# Mutations at a nanobody interface with a plasmid stabilization system protein

The target is a plasmid stabilization system protein from the Chryseobacterium group, or possibly one domain of it.

Target sequence: MGCKAIISPVAKFNVREAVAYYKKVASLKVAQNFVKDYELTLQTILRSPFFQIYYKDFRGLPFKKYPYVIFYQIDEEQKLIYVKGVFHGRQNTSKRPV

Starting nanobody, numbered sequentially along the chain: QVQLAESGGGLVQAGGSLRLSCAASGRTDGIMAMGWFRQAPGKERDFVAGIFVQGGITYYADSVKGRFTITRDNYKNTLYLQMDSLKPEDTAVYYCKGIEYLDDTRKLVPVWGQGTLVTVSS

Co-folded model of the target and the binder:
Amino acid sequence: MGCKAIISPVAKFNVREAVAYYKKVASLKVAQNFVKDYELTLQTILRSPFFQIYYKDFRGLPFKKYPYVIFYQIDEEQKLIYVKGVFHGRQNTSKRPV
Amino acid sequence: QVQLAESGGGLVQAGGSLRLSCAASGRTDGIMAMGWFRQAPGKERDFVAGIFVQGGITYYADSVKGRFTITRDNYKNTLYLQMDSLKPEDTAVYYCKGIEYLDDTRKLVPVWGQGTLVTVSS
């Protein structure tokens, strides 16, 4: 498959915020494992990007270990994957109590 | 578990406006994205507009950009579609769709409302 990822500014921010959160409320090790799960999930998308469709080329793939989802779009012609966001699966309950 | 209920459809003259609502109930804290789709007679269900619950990022079909606005009331878990400058080709049944994250299986599943009819005359 040979696709390349384009990570949006929003998705970069989402990942940085998740890393900061896990460093704060857990440990550096937990945050590093989050990054590993993110990278493995992105690698899975790049290898086999045709998962469940929600709109034309817009799709999501959940992480394996952390409760996060990568949302992305595909440009099949250019073999590009646009990562649009990296969001927690349950809103409001895990981000609020800081 | 999540239920979606649309309202606000009706008959309107070309150039007019309507506001659709989609109330989400049940276990709504797993809804990651919501959107509107429409199905005209004899056609397949087409994407209209969508919003990510986190961050509020919106997406629109080209045919409705500048005329339709999607918003969400986080307190009421209600999705809105403001439809302005309506055209006869906007006539369709409009469906609300939610994308729910299932915590125990780590899967995304769609949930659909029943639809609300919008008819744009002349």

All structures and binding effects described here are computed predictions, not measurements.

## 1. F52D, Y59I and Y101R

The first design combines F52D, Y59I and Y101R, and computed binding falls sharply. In the starting nanobody, Phe52 (CDR2) rests against the target's Phe58, Phe71 and Phe87, Tyr101 (CDR3) covers its Pro67, Val69 and Gly89, and Tyr59 (CDR2) grazes its Lys84. The variant has no reliable pose, but charges plausibly suit those two nonpolar patches poorly.

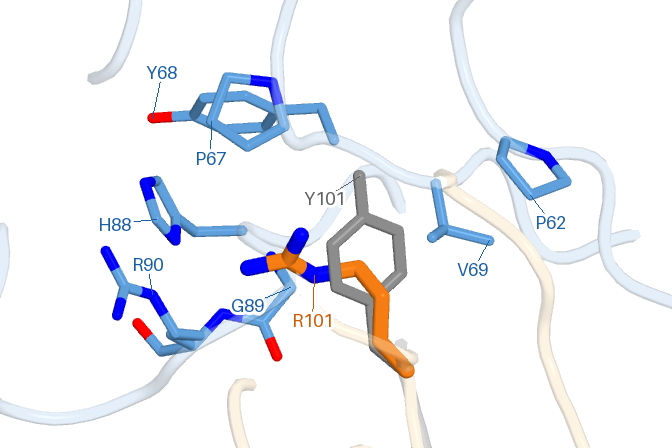
Y101R laid onto the earlier pose near target Pro67, Val69 and Gly89, with the old side chain gray, the new one orange and target residues blue. Only one of the repeated predictions is pictured each time, with dashes for its possible hydrogen bonds; the discussion ignores those that don't recur across predictions.

## 2. Y101V and R106G

Pairing Y101V with R106G in CDR3 is predicted to be strongly deleterious. Valine has less reach than tyrosine, and glycine removes an arginine that lies along the target's Lys65 and hydrogen-bonds to its backbone. Either loss could matter, and again no pose can be trusted. The starting nanobody remains the running best.

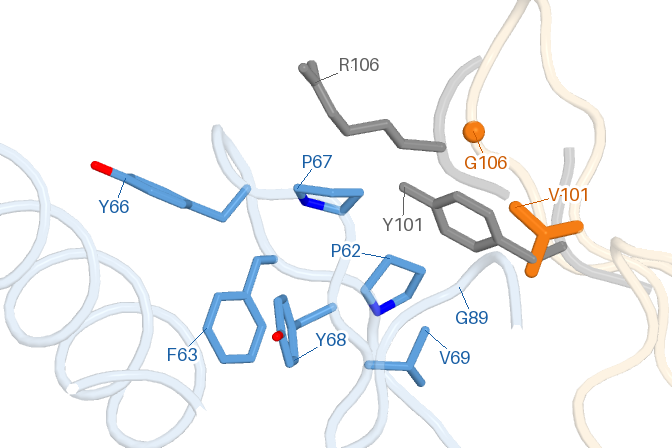
Y101V and R106G laid onto the earlier pose near target Pro62, Pro67 and Val69.

## 3. A33L, Y59H and D103E

With A33L, Y59H and D103E, computed binding goes up. Ala33 (CDR1) has no consistent partner, whereas leucine reaches the target's Tyr55 and Phe71, and His59 settles against target Tyr55 and Phe58. Glu103 (CDR3) keeps the aspartate's salt bridge to target Arg90. Fuller coverage of the aromatic surface is a likely explanation, though no mutation is isolated. All three enter the running best.

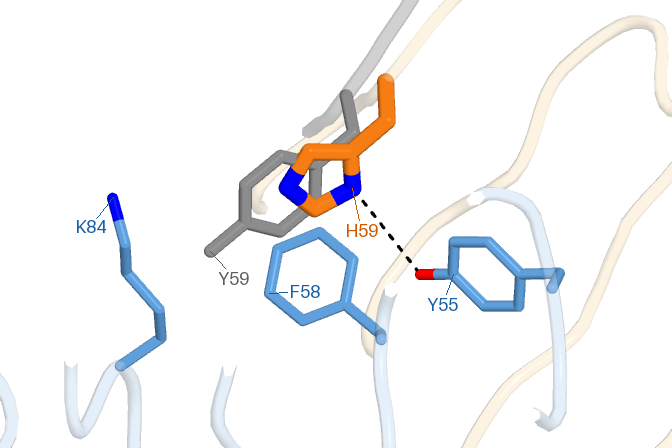
Y59H beside target Tyr55, Phe58 and Lys84.

## 4. V53H and Y101L

Together, V53H and Y101L are expected to hurt binding. In CDR2, His53 replaces valine's packing against the target's Gln91 with a hydrogen bond, and binder Arg72 bonds to that glutamine too. Leu101 retains target Val69 and gains Pro62 but leaves Pro67 and Gly89. The new polar contacts may not make up for the lost packing.

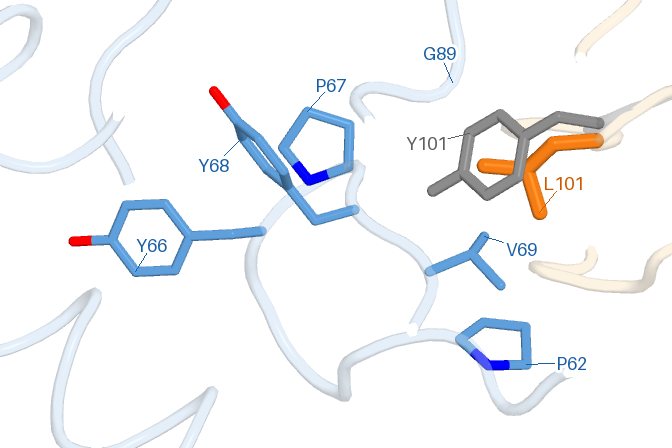
Y101L among target Pro62, Pro67, Val69 and Gly89.

## 5. L33F

L33F alone makes the nanobody less likely to bind, by the model. Phenylalanine still meets the target's Tyr55 but loses Phe71, and computed binding drops even though binder Arg27 no longer sits near the like-charged target Arg90. The flexible leucine seems to fit these surroundings better than a rigid ring, and it is retained.

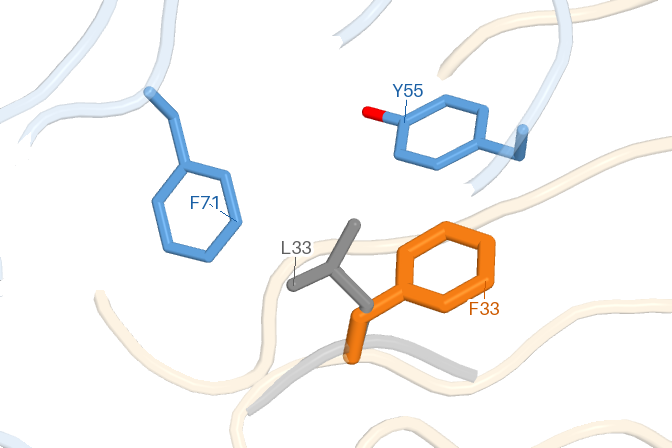
L33F with target Tyr55 and Phe71.

## 6. G30Y

The CDR1 mutation G30Y is predicted to boost binding. Glycine only skims the target's Gly89 and Arg90, while tyrosine lies against Arg90, a favorable pairing of aromatic ring and cation. Binder Arg27 no longer crowds that arginine, and binder Arg106 gains contact with target Lys64. These changes apparently outweigh the loss of backbone hydrogen bonds from binder Thr28 and Ile31 to target Gln91. Tyr30 is carried forward.

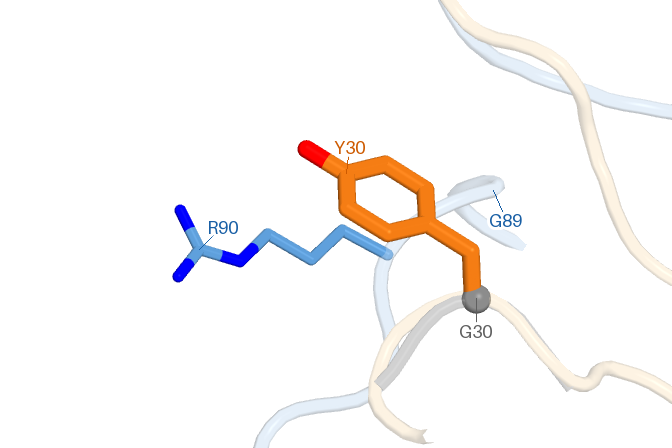
G30Y next to target Gly89 and Arg90.

## 7. M32A and I57Y

Computed binding goes down steeply with M32A and I57Y. Met32 (CDR1) spans the target's Val69, Phe71, Phe87 and Gly89, of which alanine reaches only Phe71. In CDR2, Tyr57 merely brushes target Val10, where isoleucine has no lasting contact. Removing a long side chain from the hydrophobic center is the more probable cause.

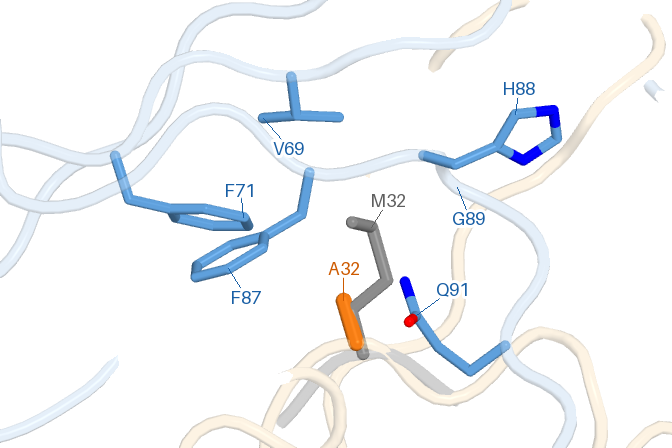
M32A facing target Val69, Phe71, Phe87 and Gly89.

## 8. I57D and I99V

The combination of I57D and I99V is predicted to be beneficial. Asp57 forms a salt bridge with the target's Lys84, and Val99 (CDR3) preserves isoleucine's contact with target Tyr54. Binder Leu33 now reaches Tyr54 as well, while His59 and the Ile51 backbone hydrogen-bond to target Tyr55. The gain may reflect both the charge pair and closer seating around these tyrosines. This design becomes the running best.

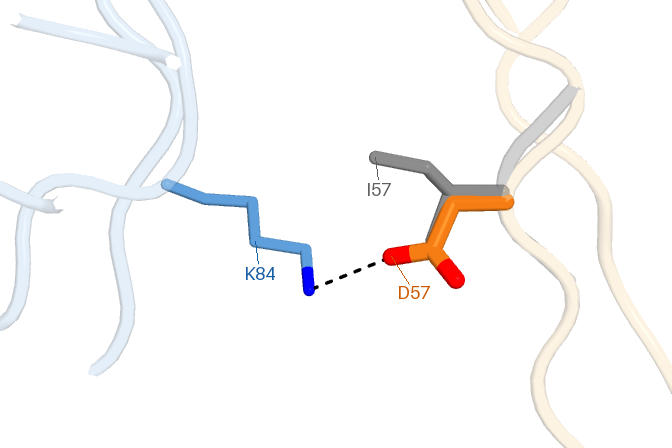
I57D beside target Lys84.

## 9. D29W and D57H

Introducing D29W and D57H is predicted to diminish binding. Trp29 (CDR1) still touches the target's Arg90 and keeps the backbone bond to Gln91, but lacks aspartate's salt bridge to Arg90. His57 likewise gives up the bridge to target Lys84. Binder Ile51 loses its bond to target Tyr55, and binder Lys65 approaches target Lys56. Poorer charge complementarity is a reasonable reading.

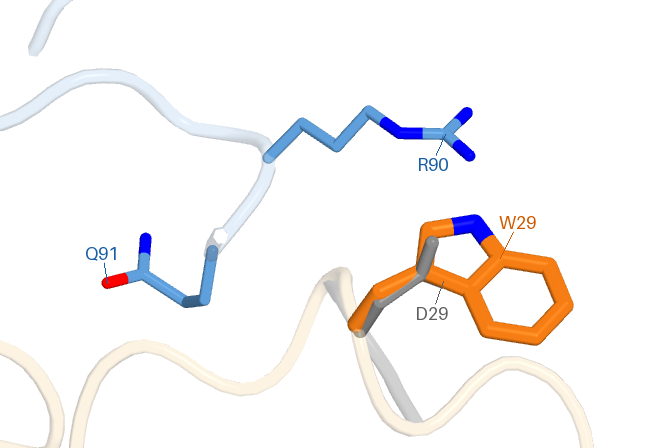
D29W near target Arg90 and Gln91.

## 10. I31P, F52V and H59I

A design carrying I31P, F52V and H59I is far less likely to bind, by the model. Val52 keeps the target's Phe58 and Phe87 but misses Tyr55 and Phe71, and Ile59 cannot supply histidine's hydrogen bond to Tyr55. Pro31 (CDR1) is as peripheral as isoleucine, though the nearby Asp29 loses its backbone bond to target Gln91. Much of the predicted loss may come from releasing Tyr55.

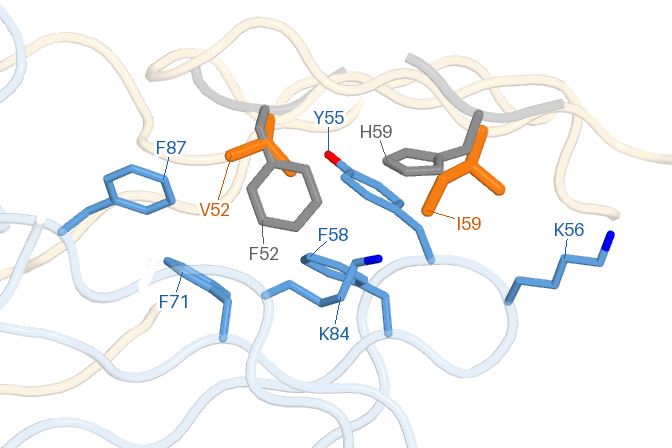
F52V and H59I opposite target Tyr55, Phe58, Phe71 and Phe87.

## 11. D29Q, F52R and D57L

D29Q, F52R and D57L are together expected to hurt binding severely. Neutral residues at 29 and 57 forfeit the salt bridges to the target's Arg90 and Lys84. Arg52 hydrogen-bonds to the Lys84 backbone, but of the target rings that phenylalanine touches it retains only Phe87. Charge pairing and aromatic packing deteriorate together, so their effects cannot be separated.

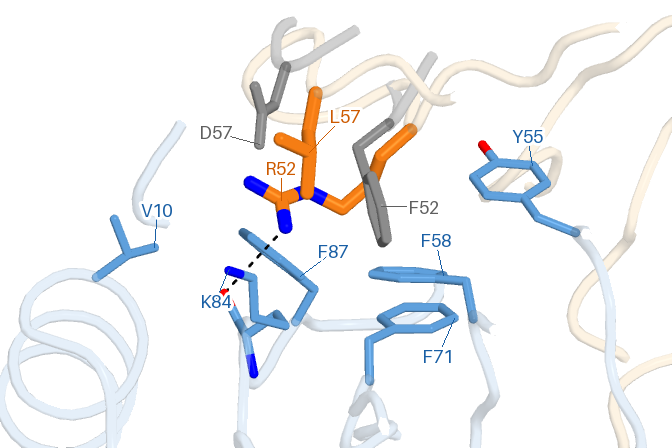
F52R and D57L near target Phe58, Phe71, Lys84 and Phe87.

## 12. D29G and Q54K

Computed binding declines with D29G and Q54K. Gly29 maintains the backbone bond to the target's Gln91 but has no side chain for Arg90. Lys54 (CDR2) leans on target Phe87 as glutamine does, and binder Tyr30 gains target Gly89. The missing salt bridge may be responsible, as may an added positive charge facing a basic target.

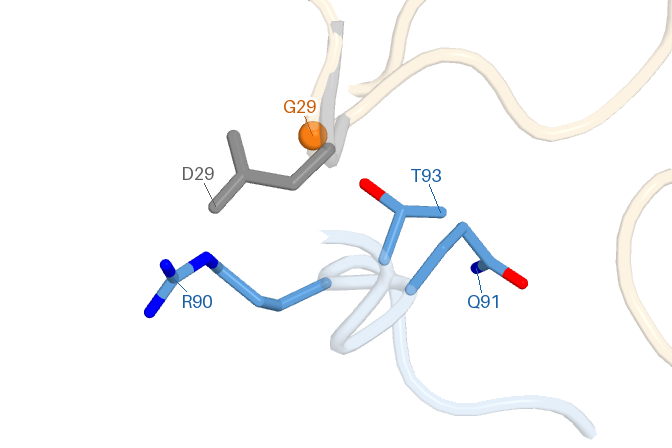
D29G alongside target Arg90 and Gln91.

## 13. G50A and L108I

G50A with L108I is predicted to diminish binding greatly. In CDR3, Leu108 contacts the target's Tyr54, Gly60, Val69 and Phe71, whereas isoleucine shifts to Pro62 and loses both rings. Ala50 (CDR2) lacks glycine's light contact with target Tyr55, and binder Ile51 and Phe52 lose contacts with it too. Although binder Lys97 and Val99 gain aromatic partners, the site appears sensitive to small changes of shape.

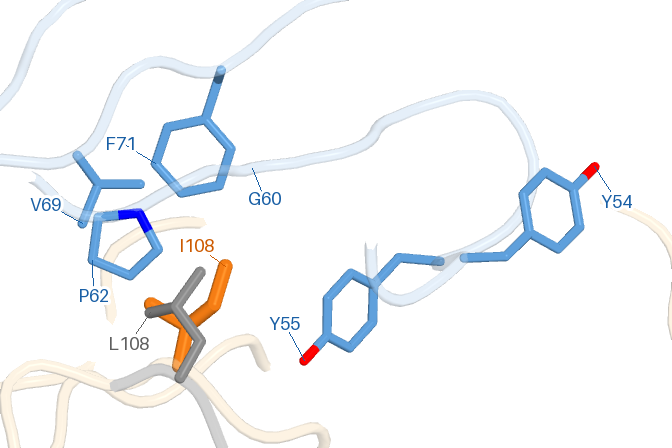
L108I among target Tyr54, Gly60, Pro62, Val69 and Phe71.

## 14. F52T, Q54W and H59F

The model finds binding much less likely after F52T, Q54W and H59F. Thr52 and Phe59 each retain only the target's Phe58, abandoning Tyr55. Trp54 spreads across target Phe58, Phe71, Phe87 and Gln91, and binder Asp62 gains a salt bridge to target Lys56. A large ring at 54 thus does not appear to compensate for the changes at 52 and 59.

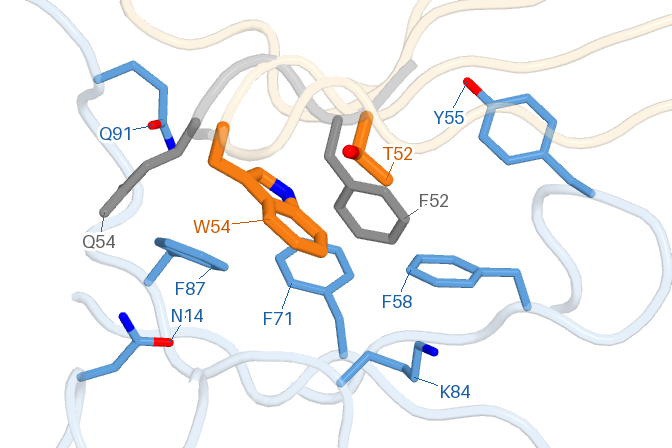
Q54W and F52T against target Phe58, Phe71, Phe87 and Gln91.

## 15. I31W

On its own, I31W is predicted to be deleterious. Tryptophan, like isoleucine, only grazes the target's Gln91, and binder Glu103 regains a salt bridge to target Arg90 that the running best lacks. The contacts do not explain this outcome.

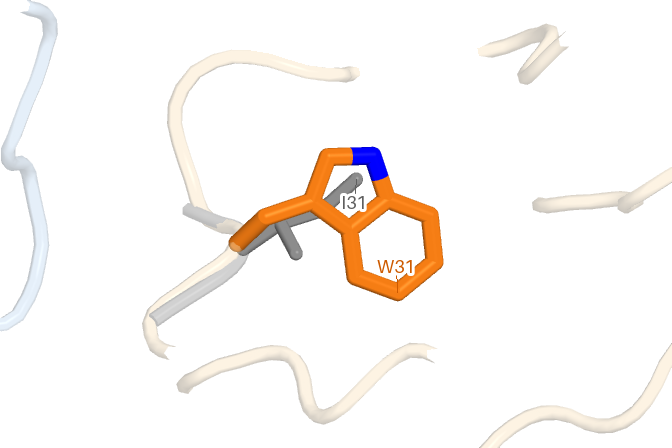
I31W, with no target residue close enough to be drawn.

## 16. L33F, G50R and F52L

Computed binding drops markedly when L33F, G50R and F52L are combined. Phe33 here keeps leucine's partners and adds the target's Phe58, while Arg50 touches Phe58 and hydrogen-bonds to Tyr55. However, Leu52 loses target Tyr55 and Phe87, and the bonds from binder Ile51 and His59 to Tyr55 disappear. The added bulk may displace a better arrangement.

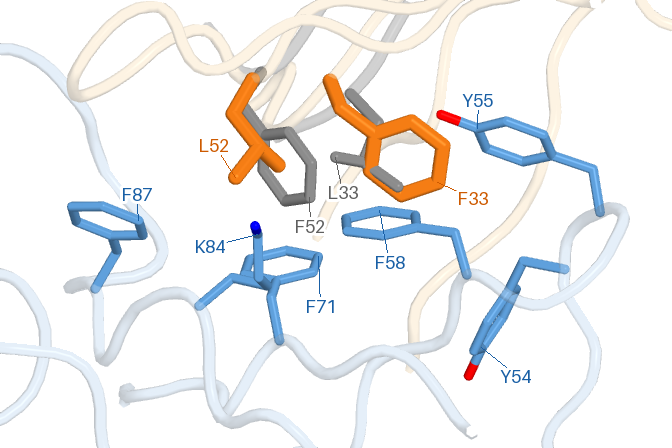
F52L and L33F amid target Tyr54, Tyr55, Phe58, Phe71 and Phe87.

## 17. I31L and V99F

The pair I31L and V99F is expected to hurt binding. Leu31 stays marginal to the target's Gln91, and Phe99 meets target Tyr54 as valine does. Around them, binder Lys97 loses its hydrogen bond to the Tyr54 backbone, His59 its bond to target Tyr55, and Leu108 its contact with target Gly60. The larger residue at 99 may push its neighbors out of place.

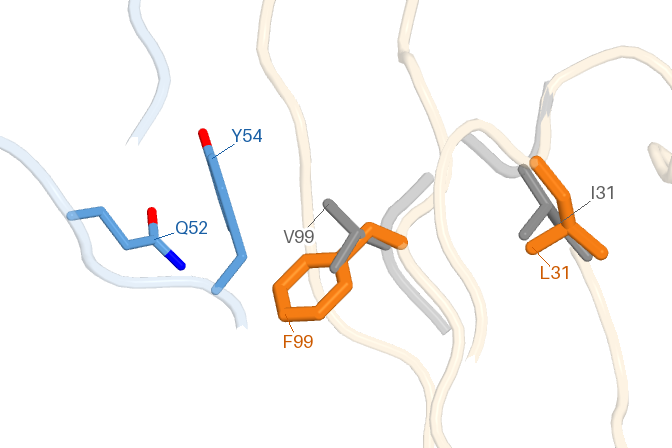
V99F and I31L, shown with target Gln52 and Tyr54.

## 18. F52Y

F52Y, which adds only a hydroxyl group, is predicted to be highly deleterious. Tyrosine still contacts the target's Phe58, Phe71 and Phe87, but position 52 no longer touches or bonds to target Tyr55, and binder Ile51 and His59 also let go of it. The hydroxyl is probably hard to accommodate in this nonpolar cluster, shifting CDR2 away from Tyr55.

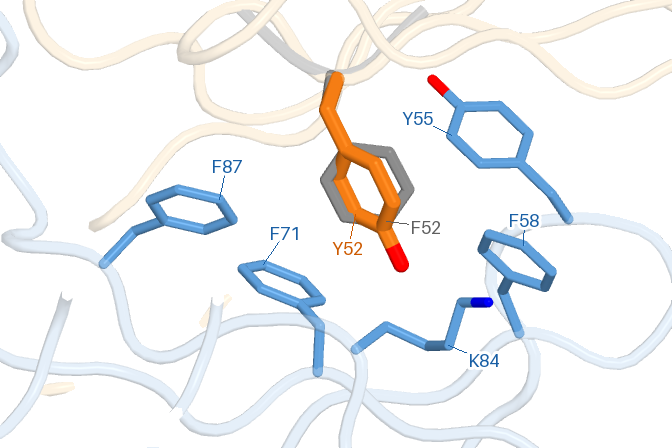
F52Y surrounded by target Tyr55, Phe58, Phe71 and Phe87.

## 19. M34F, F52V and Y101T

With M34F, F52V and Y101T, computed binding goes down by a wide margin. Met34 (CDR1) has only a glancing contact with the target's Tyr55, whereas the other mutations shrink two rings that cover hydrophobic target surface. Their loss is a plausible cause, but the pose is too uncertain to assign new contacts.

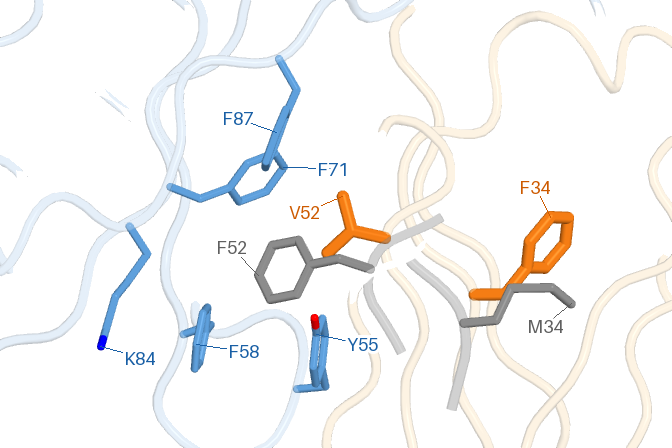
F52V and M34F laid onto the earlier pose near target Tyr55, Phe58, Phe71 and Phe87.

## What the predictions favor

The best overall is design 8, which carries G30Y, A33L, I57D, Y59H, I99V and D103E. Its interface is modelled with confidence, and it is predicted to be far more likely to bind than the starting nanobody.

Final sequence: QVQLAESGGGLVQAGGSLRLSCAASGRTDYIMLMGWFRQAPGKERDFVAGIFVQGGDTHYADSVKGRFTITRDNYKNTLYLQMDSLKPEDTAVYYCKGVEYLEDTRKLVPVWGQGTLVTVSS

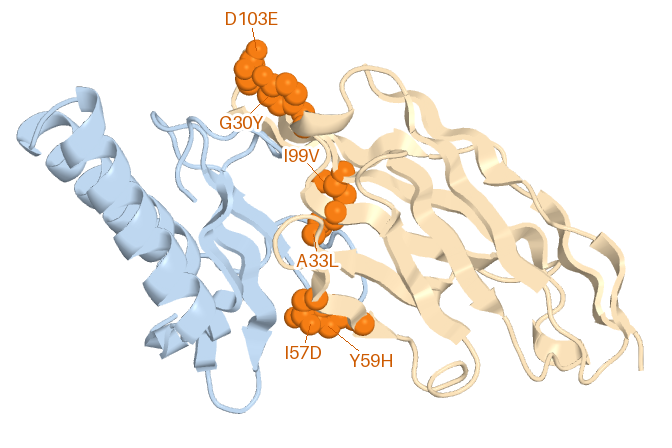
The final complex, with the target pale blue, the binder pale orange and side chains that differ from the start as orange spheres.

The predictions favor close hydrophobic packing over the target's Tyr54, Tyr55, Phe58, Val69, Phe71 and Phe87. On the binder, the clearest preferences are phenylalanine at 52 and leucine at 33, each supported by a single mutation. Combined mutations also point to Met32, Leu108, Tyr101, a compact aliphatic residue at 99 and glycine at 50. Hydrogen bonds to target Tyr55, from His59 and the backbone at 51 and 52, appear worth preserving.

Around this core, the model favors complementing the target's positive charges, with Asp29 and Tyr30 at Arg90 and Asp57 at Lys84. It disfavors designs that remove those acids, shorten Met32, replace Tyr101 or put tryptophan at 31. Above all, every design that replaces Phe52, even with tyrosine, shows a large fall in computed binding.